Side-chain edits in a minibinder against a bacterial CheX-like domain

The surface that the binder covers is a patch of helix and loop on a bacterial chemotaxis phosphatase CheX-like domain-containing protein. It offers exposed aromatic rings, acidic side chains and accessible backbone. All structures and binding effects described here are computed predictions, not experimental measurements.

Target sequence: MSEKRILEQLESVTFKILADMFFLFPEEIKDINLPKEIFEGKISINSENKINLRFFISQKLAKTMAENFMGEVVSEDEINEVIKEFVNMIGGNFIARIDPEGKKKLDLPYVTKTKTINLVPDLKKYEIEGEFFAFTIERE

Starting binder sequence (64 residues): MKDYENMTKKELRKELKIELKDDLVFLRKFMNENSEDEEIQKSVKELMEEGLAMFYEIMDLIDA

Computed backbone of the complex, before any changes:
């Protein structure tokens, strides 16, 4: 499967999960200001070549995602857990599309805050309700 | 009324997305407030699914 095709599959899964579980509908955009602080969600797929799925979400958007998902006001810890679940749902659905025979393994998700997003190359960037959302695929 | 003639398909899609999200969030909150009522749970889930399906149909028509 081509790199372009793989990225399209990840975008498709990401959009479906955002719509179905979080009620959010991204718009692709070239020019959006990078936030100073960002939640990073990451999940890895282990195979011959390790694949890292990395998601970058403004703090305000992460709170909105968690509130939409939970249906109520959320704490900081709950925001972290919802972002972990978000990347886990995407990882599981993505691996099902690219590895239908079940030969690859999904690692546990993790979430951190970062200020270094300007060092991440080749981001797919989106706007969701005026907020920054992006992802990238890294191969080892 | 400033400007319906200058609103692009992209701007119309954005407006519809916000309205759908607001409706779906309201419905989820309604389900949470009625968590012990199985008929409400079933009916509202069906309504949310129908709303999403209609949204995608409308998006296809806009893009056509």
């Amino acid at each position: 499967m081509s790199e372009k095709r793989i990225l399209e599959q990840l975008e498709s899964v990401t959009f479906k999960i955002l719509a179905d579980m979080f009620f959010l509908f991204p718009e692709e955009i070239k020019d959006i200001n990078l936030p100073k602080e960002i939640f990073e969600g990451k999940i890895s797929i282990n195979s011959e070549n390790k694949i890292n799925l990395r998601f970058f979400i403004s703090q305000k958007l992460a709170k909105t995602m968690a509130e939409n998902f939970m249906g109520e006001v959320v704490s900081e810890d709950e925001i972290n857990e919802v972002i972990k679940e978000f990347v886990n749902m995407i990882g599981g659905n993505f691996i099902a599309r690219i590895d239908p025979e079940g030969k690859k393994k999904l690692d546990l998700p993790y979430v951190t805050k970062t200020k270094t997003i300007n060092l991440v190359p080749d981001l797919k960037k989106y706007e969701i309700e005026g907020e920054f959302f992006a992802f990238t695929i890294e191969r080892e | 009324m400033k400007d319906y003639e200058n609103m692009t398909k992209k701007e119309l899609r954005k407006e519809l997305k916000i309205e759908l999200k607001d409706d779906l969030v309201f419905l989820r909150k309604f389900m949470n407030e009625n968590s012990e009522d199985e008929e409400i749970q079933k009916s509202v889930k069906e309504l949310m699914e129908e709303g999403l399906a209609m949204f995608y149909e409308i998006m296809d028509l806009i893009d056509a």

On the target, A19, D20 and N68 to M70 lie in helices, while F23, F25 to E27, G71 and E129 lie in loops. The binder meets this patch with its first and second helices. Each variant is made from the best design so far, called the template, and is compared with it. The first template is the starting binder.

Under L52→V and Y56→F, the interface with the target is predicted to become neither stronger nor weaker. Both positions are in the binder's second helix. L52 rests against target F25, whereas the shorter valine meets target A19. Y56 only grazes target A19 and D20, but phenylalanine lies against A19 and F25. One nonpolar group may thus take over the cover that the other gives up. The template is unchanged.

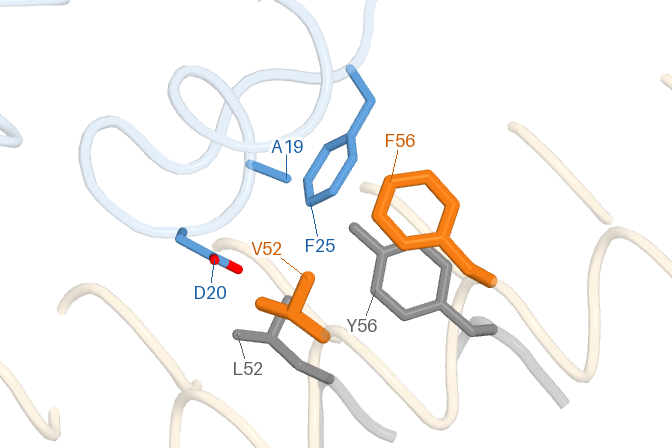
Binder edits L52→V and Y56→F beside target A19, D20 and F25, with old side chains in gray, new ones in orange and target residues in blue. Only one of the repeated predictions is pictured each time, with dashes for its possible hydrogen bonds; some don't hold up in repeat predictions, and the text doesn't count them.

Should the binder carry L24→V, its predicted affinity for the target falls. L24, in the first helix, lies against target F23, and the variant cannot be placed reliably on the target. Valine branches close to the backbone and suits a helix less well than leucine, which may matter here. The leucine stays.

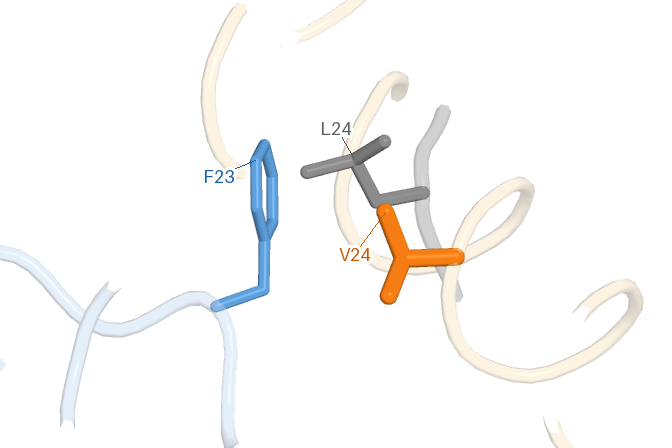
L24→V in the binder, shown with target F23.

For the binder carrying L20→S and F55→R, the modelled association is disfavored relative to the template. L20 in the first helix and F55 in the second both touch target F25. Replacing them with a small polar residue and a charged one plausibly strips nonpolar cover from that ring, but the variant's placement is uncertain and neither edit can be singled out. Both are dropped.

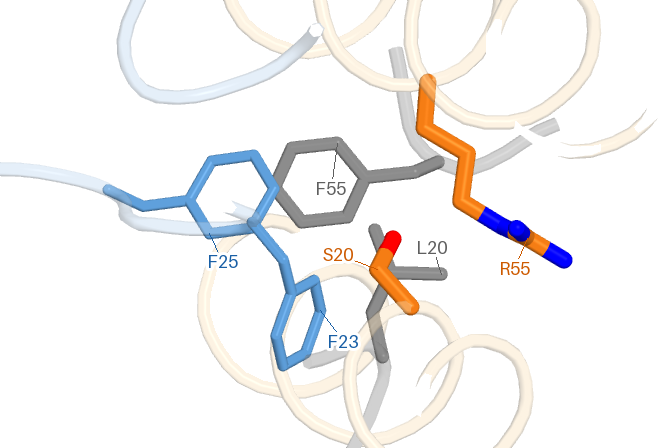
L20→S and F55→R near target F23 and F25.

L52→A is expected to weaken binding. The model finds no dependable arrangement for this complex. Alanine's lone methyl group probably fills too little of the space that leucine occupies beside target F25, and the template keeps L52.

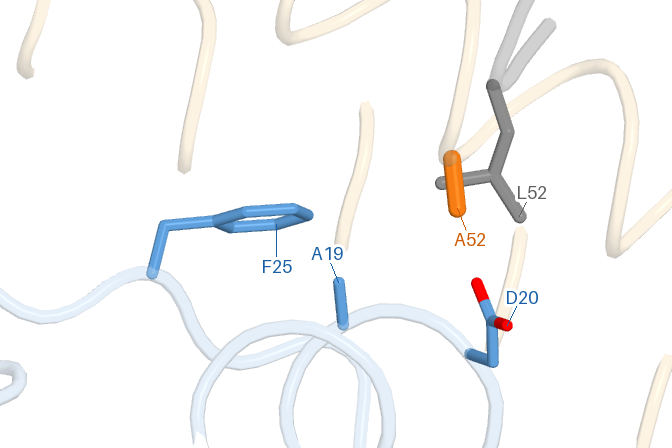
Binder edit L52→A with target A19, D20 and F25.

Under M48→F, the computed interface becomes weaker. M48 reaches from the second helix to target F23. Methionine is slender and can bend around a neighboring ring, whereas a rigid phenyl group may not fit the same space. That remains an inference, since the variant has no well-defined position on the target. M48 is retained.

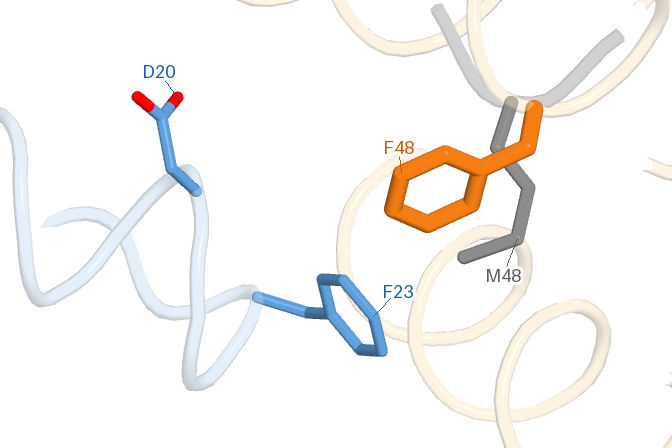
M48→F near target D20 and F23, with the variant laid onto the template's pose.

Should the binder carry R28→Q, its affinity for the target is predicted to fall. From the first helix, R28 hydrogen bonds to the backbone of target M21 and N68 and lies along target F23 and G71. Glutamine can also donate hydrogen bonds, but it is shorter and neutral, so it may serve those backbone carbonyls poorly. No trustworthy structure emerges, and the edit is set aside.

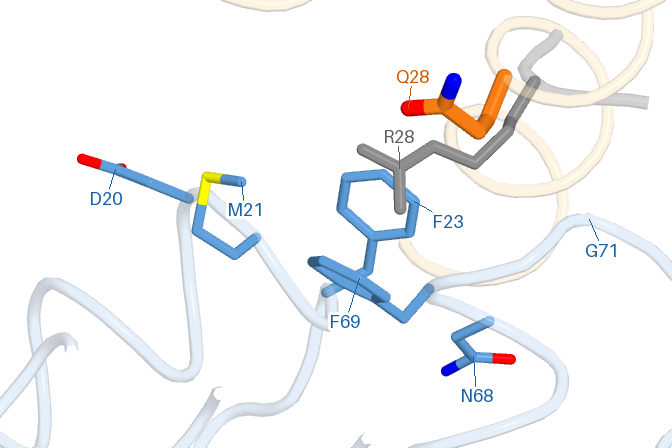
R28→Q among target M21, F23, N68 and G71.

For the binder carrying L52→I and F55→Y, the predicted association is on par with the template. Like valine earlier, isoleucine at 52 meets target A19 instead of F25. Tyrosine at 55 preserves the ring contact with target F25, which binder Y56 now also touches, and binder R13 gains a salt bridge to target E27. The chemistry around F25 stays largely nonpolar, consistent with the even result. Neither edit is carried forward.

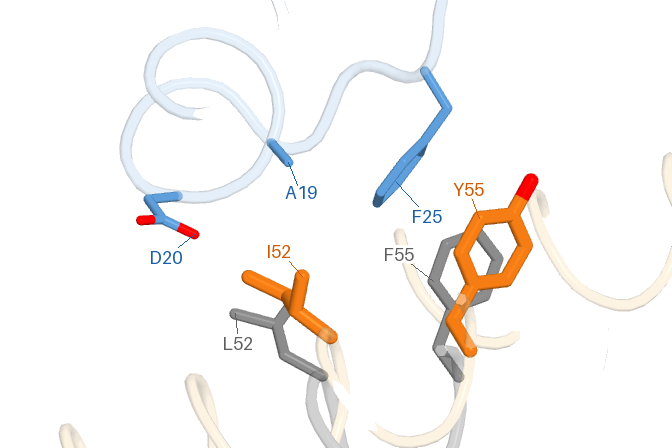
L52→I and F55→Y alongside target A19, D20 and F25.

R28→F is expected to weaken binding. A phenyl ring could in principle lie against target F23, but it has no charge and cannot donate the hydrogen bonds that arginine makes to the target backbone. The modelled complex is unreliable. Together with the glutamine variant, this suggests a preference for a long, positively charged donor, and R28 remains.

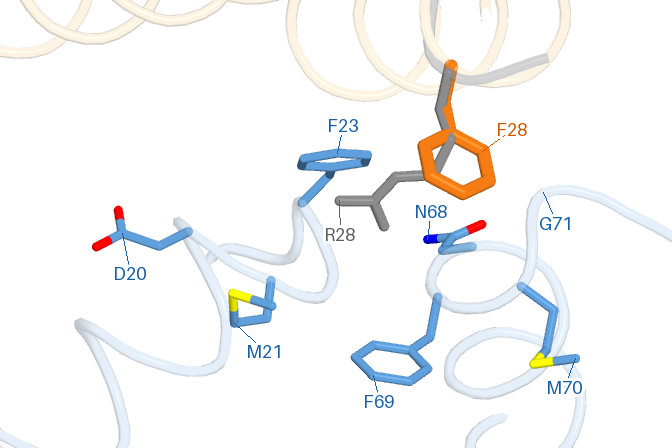
R28→F near target M21, F23, N68 and G71, with the variant laid onto the template's pose.

Under K21→M, the interface is predicted to become weaker. K21, in the first helix, does double duty: its hydrocarbon stem touches target F23 and its amino group forms a salt bridge with target E129. Methionine resembles the stem but lacks the charge. Although the variant's docking is unresolved, loss of the salt bridge is the likely cost. The edit is not kept.

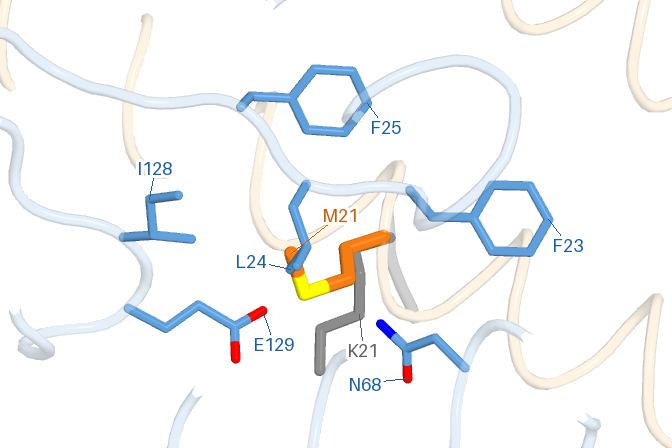
K21→M near target F23 and E129, with the variant laid onto the template's pose.

Should the binder carry F55→I, its computed affinity holds steady. Isoleucine replaces the ring that touches target F25 with another hydrophobic group, so aromatic character may be dispensable here. The conclusion is tentative, because the model cannot say with confidence how this variant sits. The template retains F55.

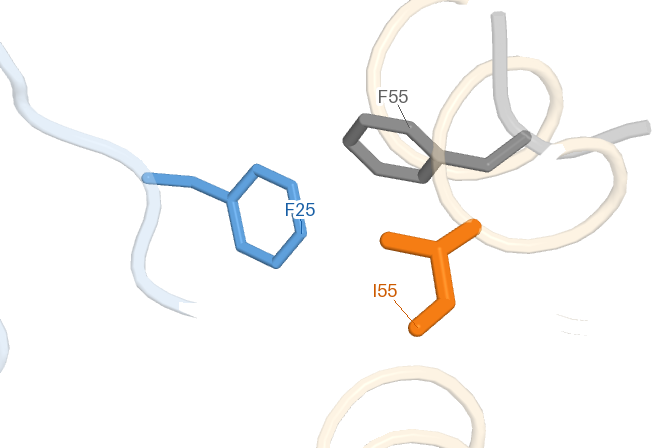
Binder edit F55→I next to target F25.

For the binder carrying K10→R and L24→E, the modelled association is on par with the template. Position 10, in the first helix, has no consistent contact with the target as either residue. Glutamate at 24 still touches target F23, presumably through its methylene groups. Binder V25 also comes against F23, and binder K21 against target N68. Position 24 can evidently accept a charge in this setting, but the template stands.

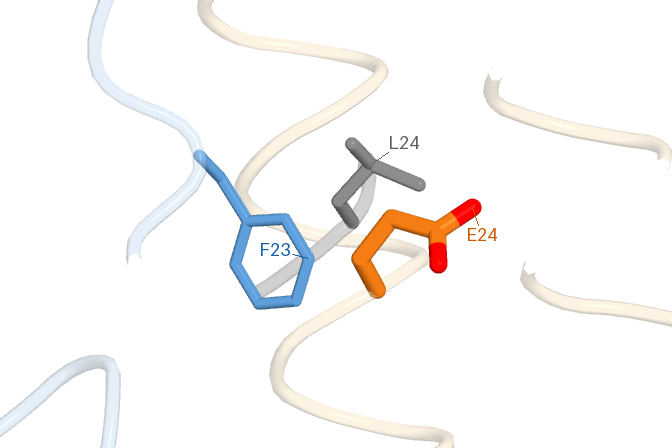
L24→E in the binder, shown with target F23.

L52→N is expected to weaken binding. Asparagine is close to leucine in size but puts a polar amide where a hydrocarbon meets target F25, and the binder's placement becomes doubtful. With the alanine result, this suggests that position 52 needs both some bulk and nonpolar character. Leucine is kept.

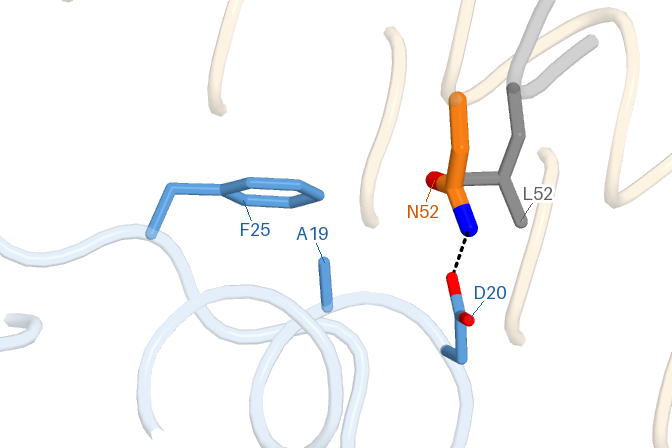
Binder edit L52→N with target A19, D20 and F25.

Under L24→G and Y56→D, the predicted interface becomes neither stronger nor weaker. Glycine hardly reaches target F23, aspartate makes no lasting contact, and binder R28 loses its hydrogen bond to target N68 and its contact with G71. The contacts do not explain why these losses are tolerated. The result does argue against lost bulk alone as the reason for valine's poorer showing at 24. The template is unchanged.

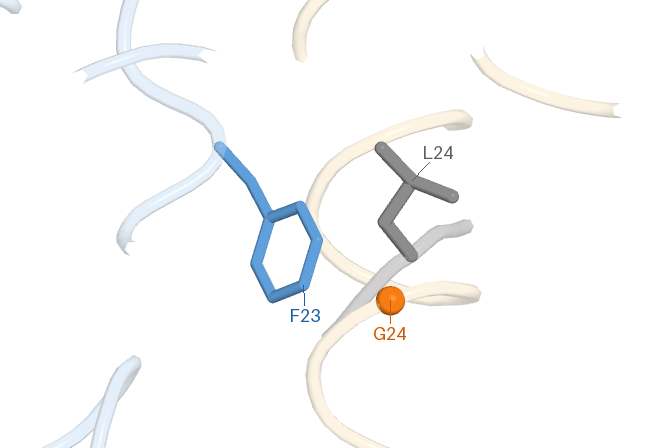
L24→G in the binder, shown with target F23.

Should the binder carry K21→R, its predicted affinity for the target rises sharply. Arginine keeps the contact with target F23 and the salt bridge to E129, and also reaches target N68. Elsewhere, binder R13 pairs with target E27, binder V25 touches F23, and binder R28 settles against target F69. The longer side chain, with its broad guanidinium group, may span this site more comfortably while supplying the charge that methionine lacks. This variant becomes the template.

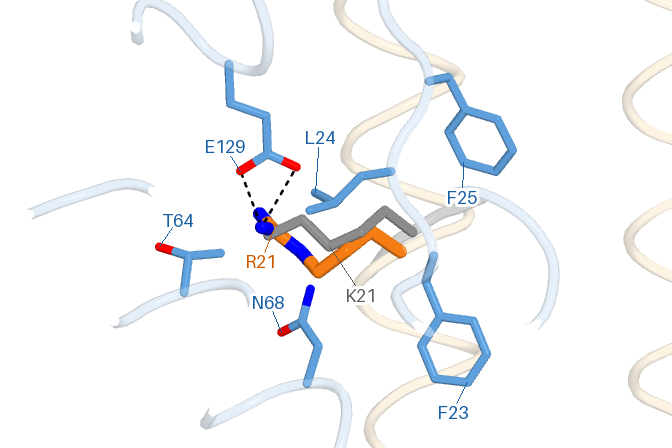
K21→R among target F23, N68 and E129.

For the binder carrying I18→L, the modelled association is favored over the template. I18, in the first helix, has no persistent target contact, whereas leucine lies against target E129, the salt-bridge partner of binder R21. Leucine branches farther from the backbone, which may help it reach the glutamate's stem, and it is also the better helix former. Although R21 no longer touches target N68, the edit joins R21 in the template.

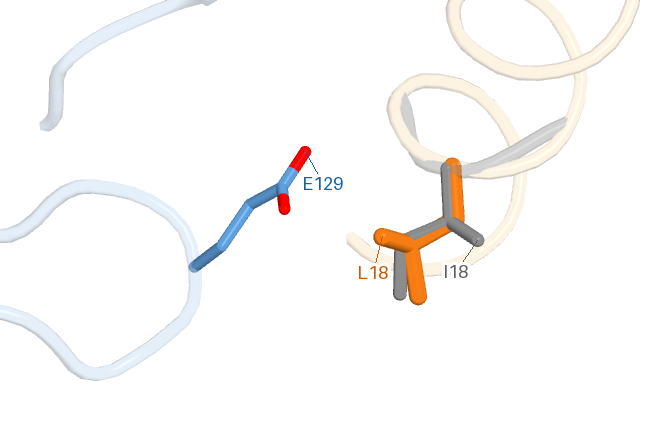
Binder edit I18→L next to target E129.

L20→E with R28→K is expected to improve binding. Glutamate at 20 maintains the contact with target F25. In the template, R28 hydrogen bonds to the backbone of target M21, N68 and F69. Lysine retains only the bond to F69 and still lies along target F23 and G71. Binder K17 gains a hydrogen bond to the backbone of target P26, while binder V25 leaves F23. Unlike glutamine or phenylalanine, lysine preserves a long cationic donor at 28, but the gain cannot be assigned to either edit alone. Both enter the template.

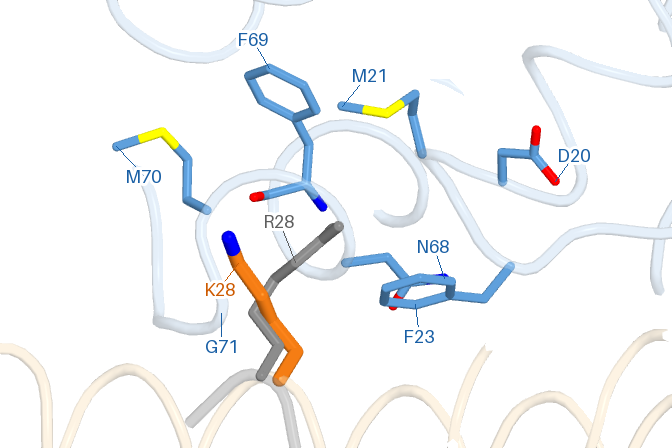
R28→K among target M21, F23, N68, F69 and G71.

Under E20→Q and L24→I, the computed interface becomes much weaker. In the template, these positions touch target F25 and F23, respectively, and the variant has no credible docked structure. Isoleucine shares valine's branching near the backbone, hinting again that this shape is unwelcome at 24, though removing the charge at 20 could equally contribute. Neither edit is adopted.

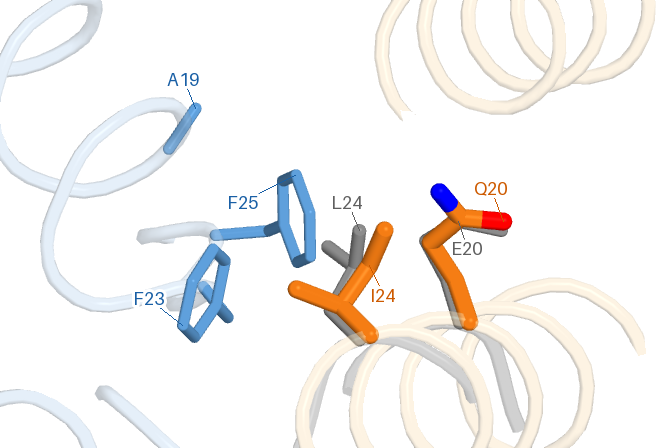
E20→Q and L24→I near target A19, F23 and F25.

Should the binder carry K29→A and L52→Q, its affinity is predicted to fall steeply. K29, in the first helix, rests against target G71, which alanine may be too short to reach. Glutamine at 52, like asparagine, brings an amide to the nonpolar contact with target F25. The binder's position is uncertain and the two effects cannot be separated. The template keeps K29 and L52.

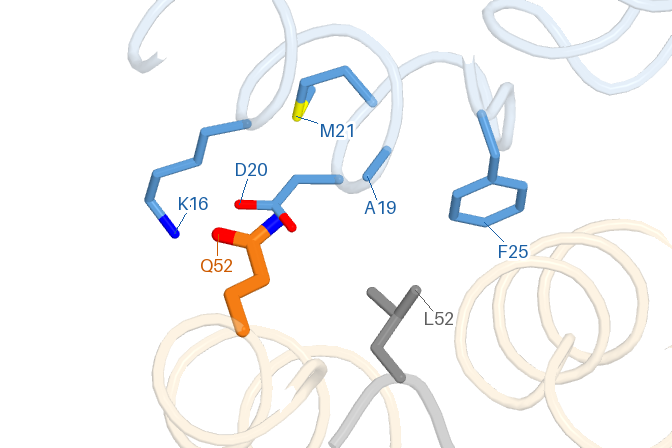
L52→Q near target A19, D20 and F25, with the variant laid onto the template's pose.

The best design overall carries I18→L, L20→E, K21→R and R28→K, all in the first helix. It is predicted to bind far better than the starting binder, and its interface is modelled with confidence.

Final binder sequence: MKDYENMTKKELRKELKLEERDDLVFLKKFMNENSEDEEIQKSVKELMEEGLAMFYEIMDLIDA

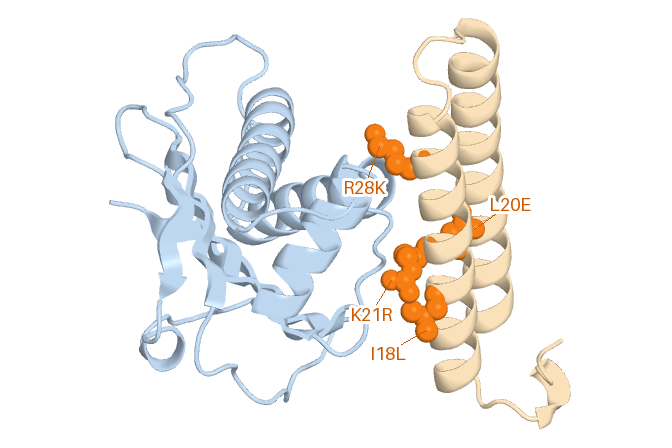
The final complex, with the target in pale blue, the binder in pale orange and the side chains that differ from the start as orange spheres.

The predictions favor a binder that covers the target's two exposed phenylalanines and makes polar contacts around them. Target F23 is met by binder R21, L24, K28 and M48, and target F25 by binder K17, E20, L52 and F55. The stems of charged residues can provide part of this cover. Position 48 does better with flexible methionine than with phenylalanine, and positions 52 and 55 appear to suit sizeable hydrophobic side chains.

Around the rings, the predictions favor positive charge. The clearest preference is arginine at binder position 21, paired with target E129 and flanked by leucine at 18. Binder R13 and K17 pair with target E27, and K17 also hydrogen bonds to the backbone of target F25 and P26. Position 28 suits a long cationic donor to the target backbone, with lysine favored when introduced alongside E20. Binder K29 against target G71 and binder N32, bonded to the backbone of target M70, complete that edge.

On the same computed evidence, the choices to avoid are neutral residues at 21 or 28, a very small or polar residue at 52, phenylalanine at 48, and valine, and possibly isoleucine, at 24, a position that otherwise tolerates considerable change.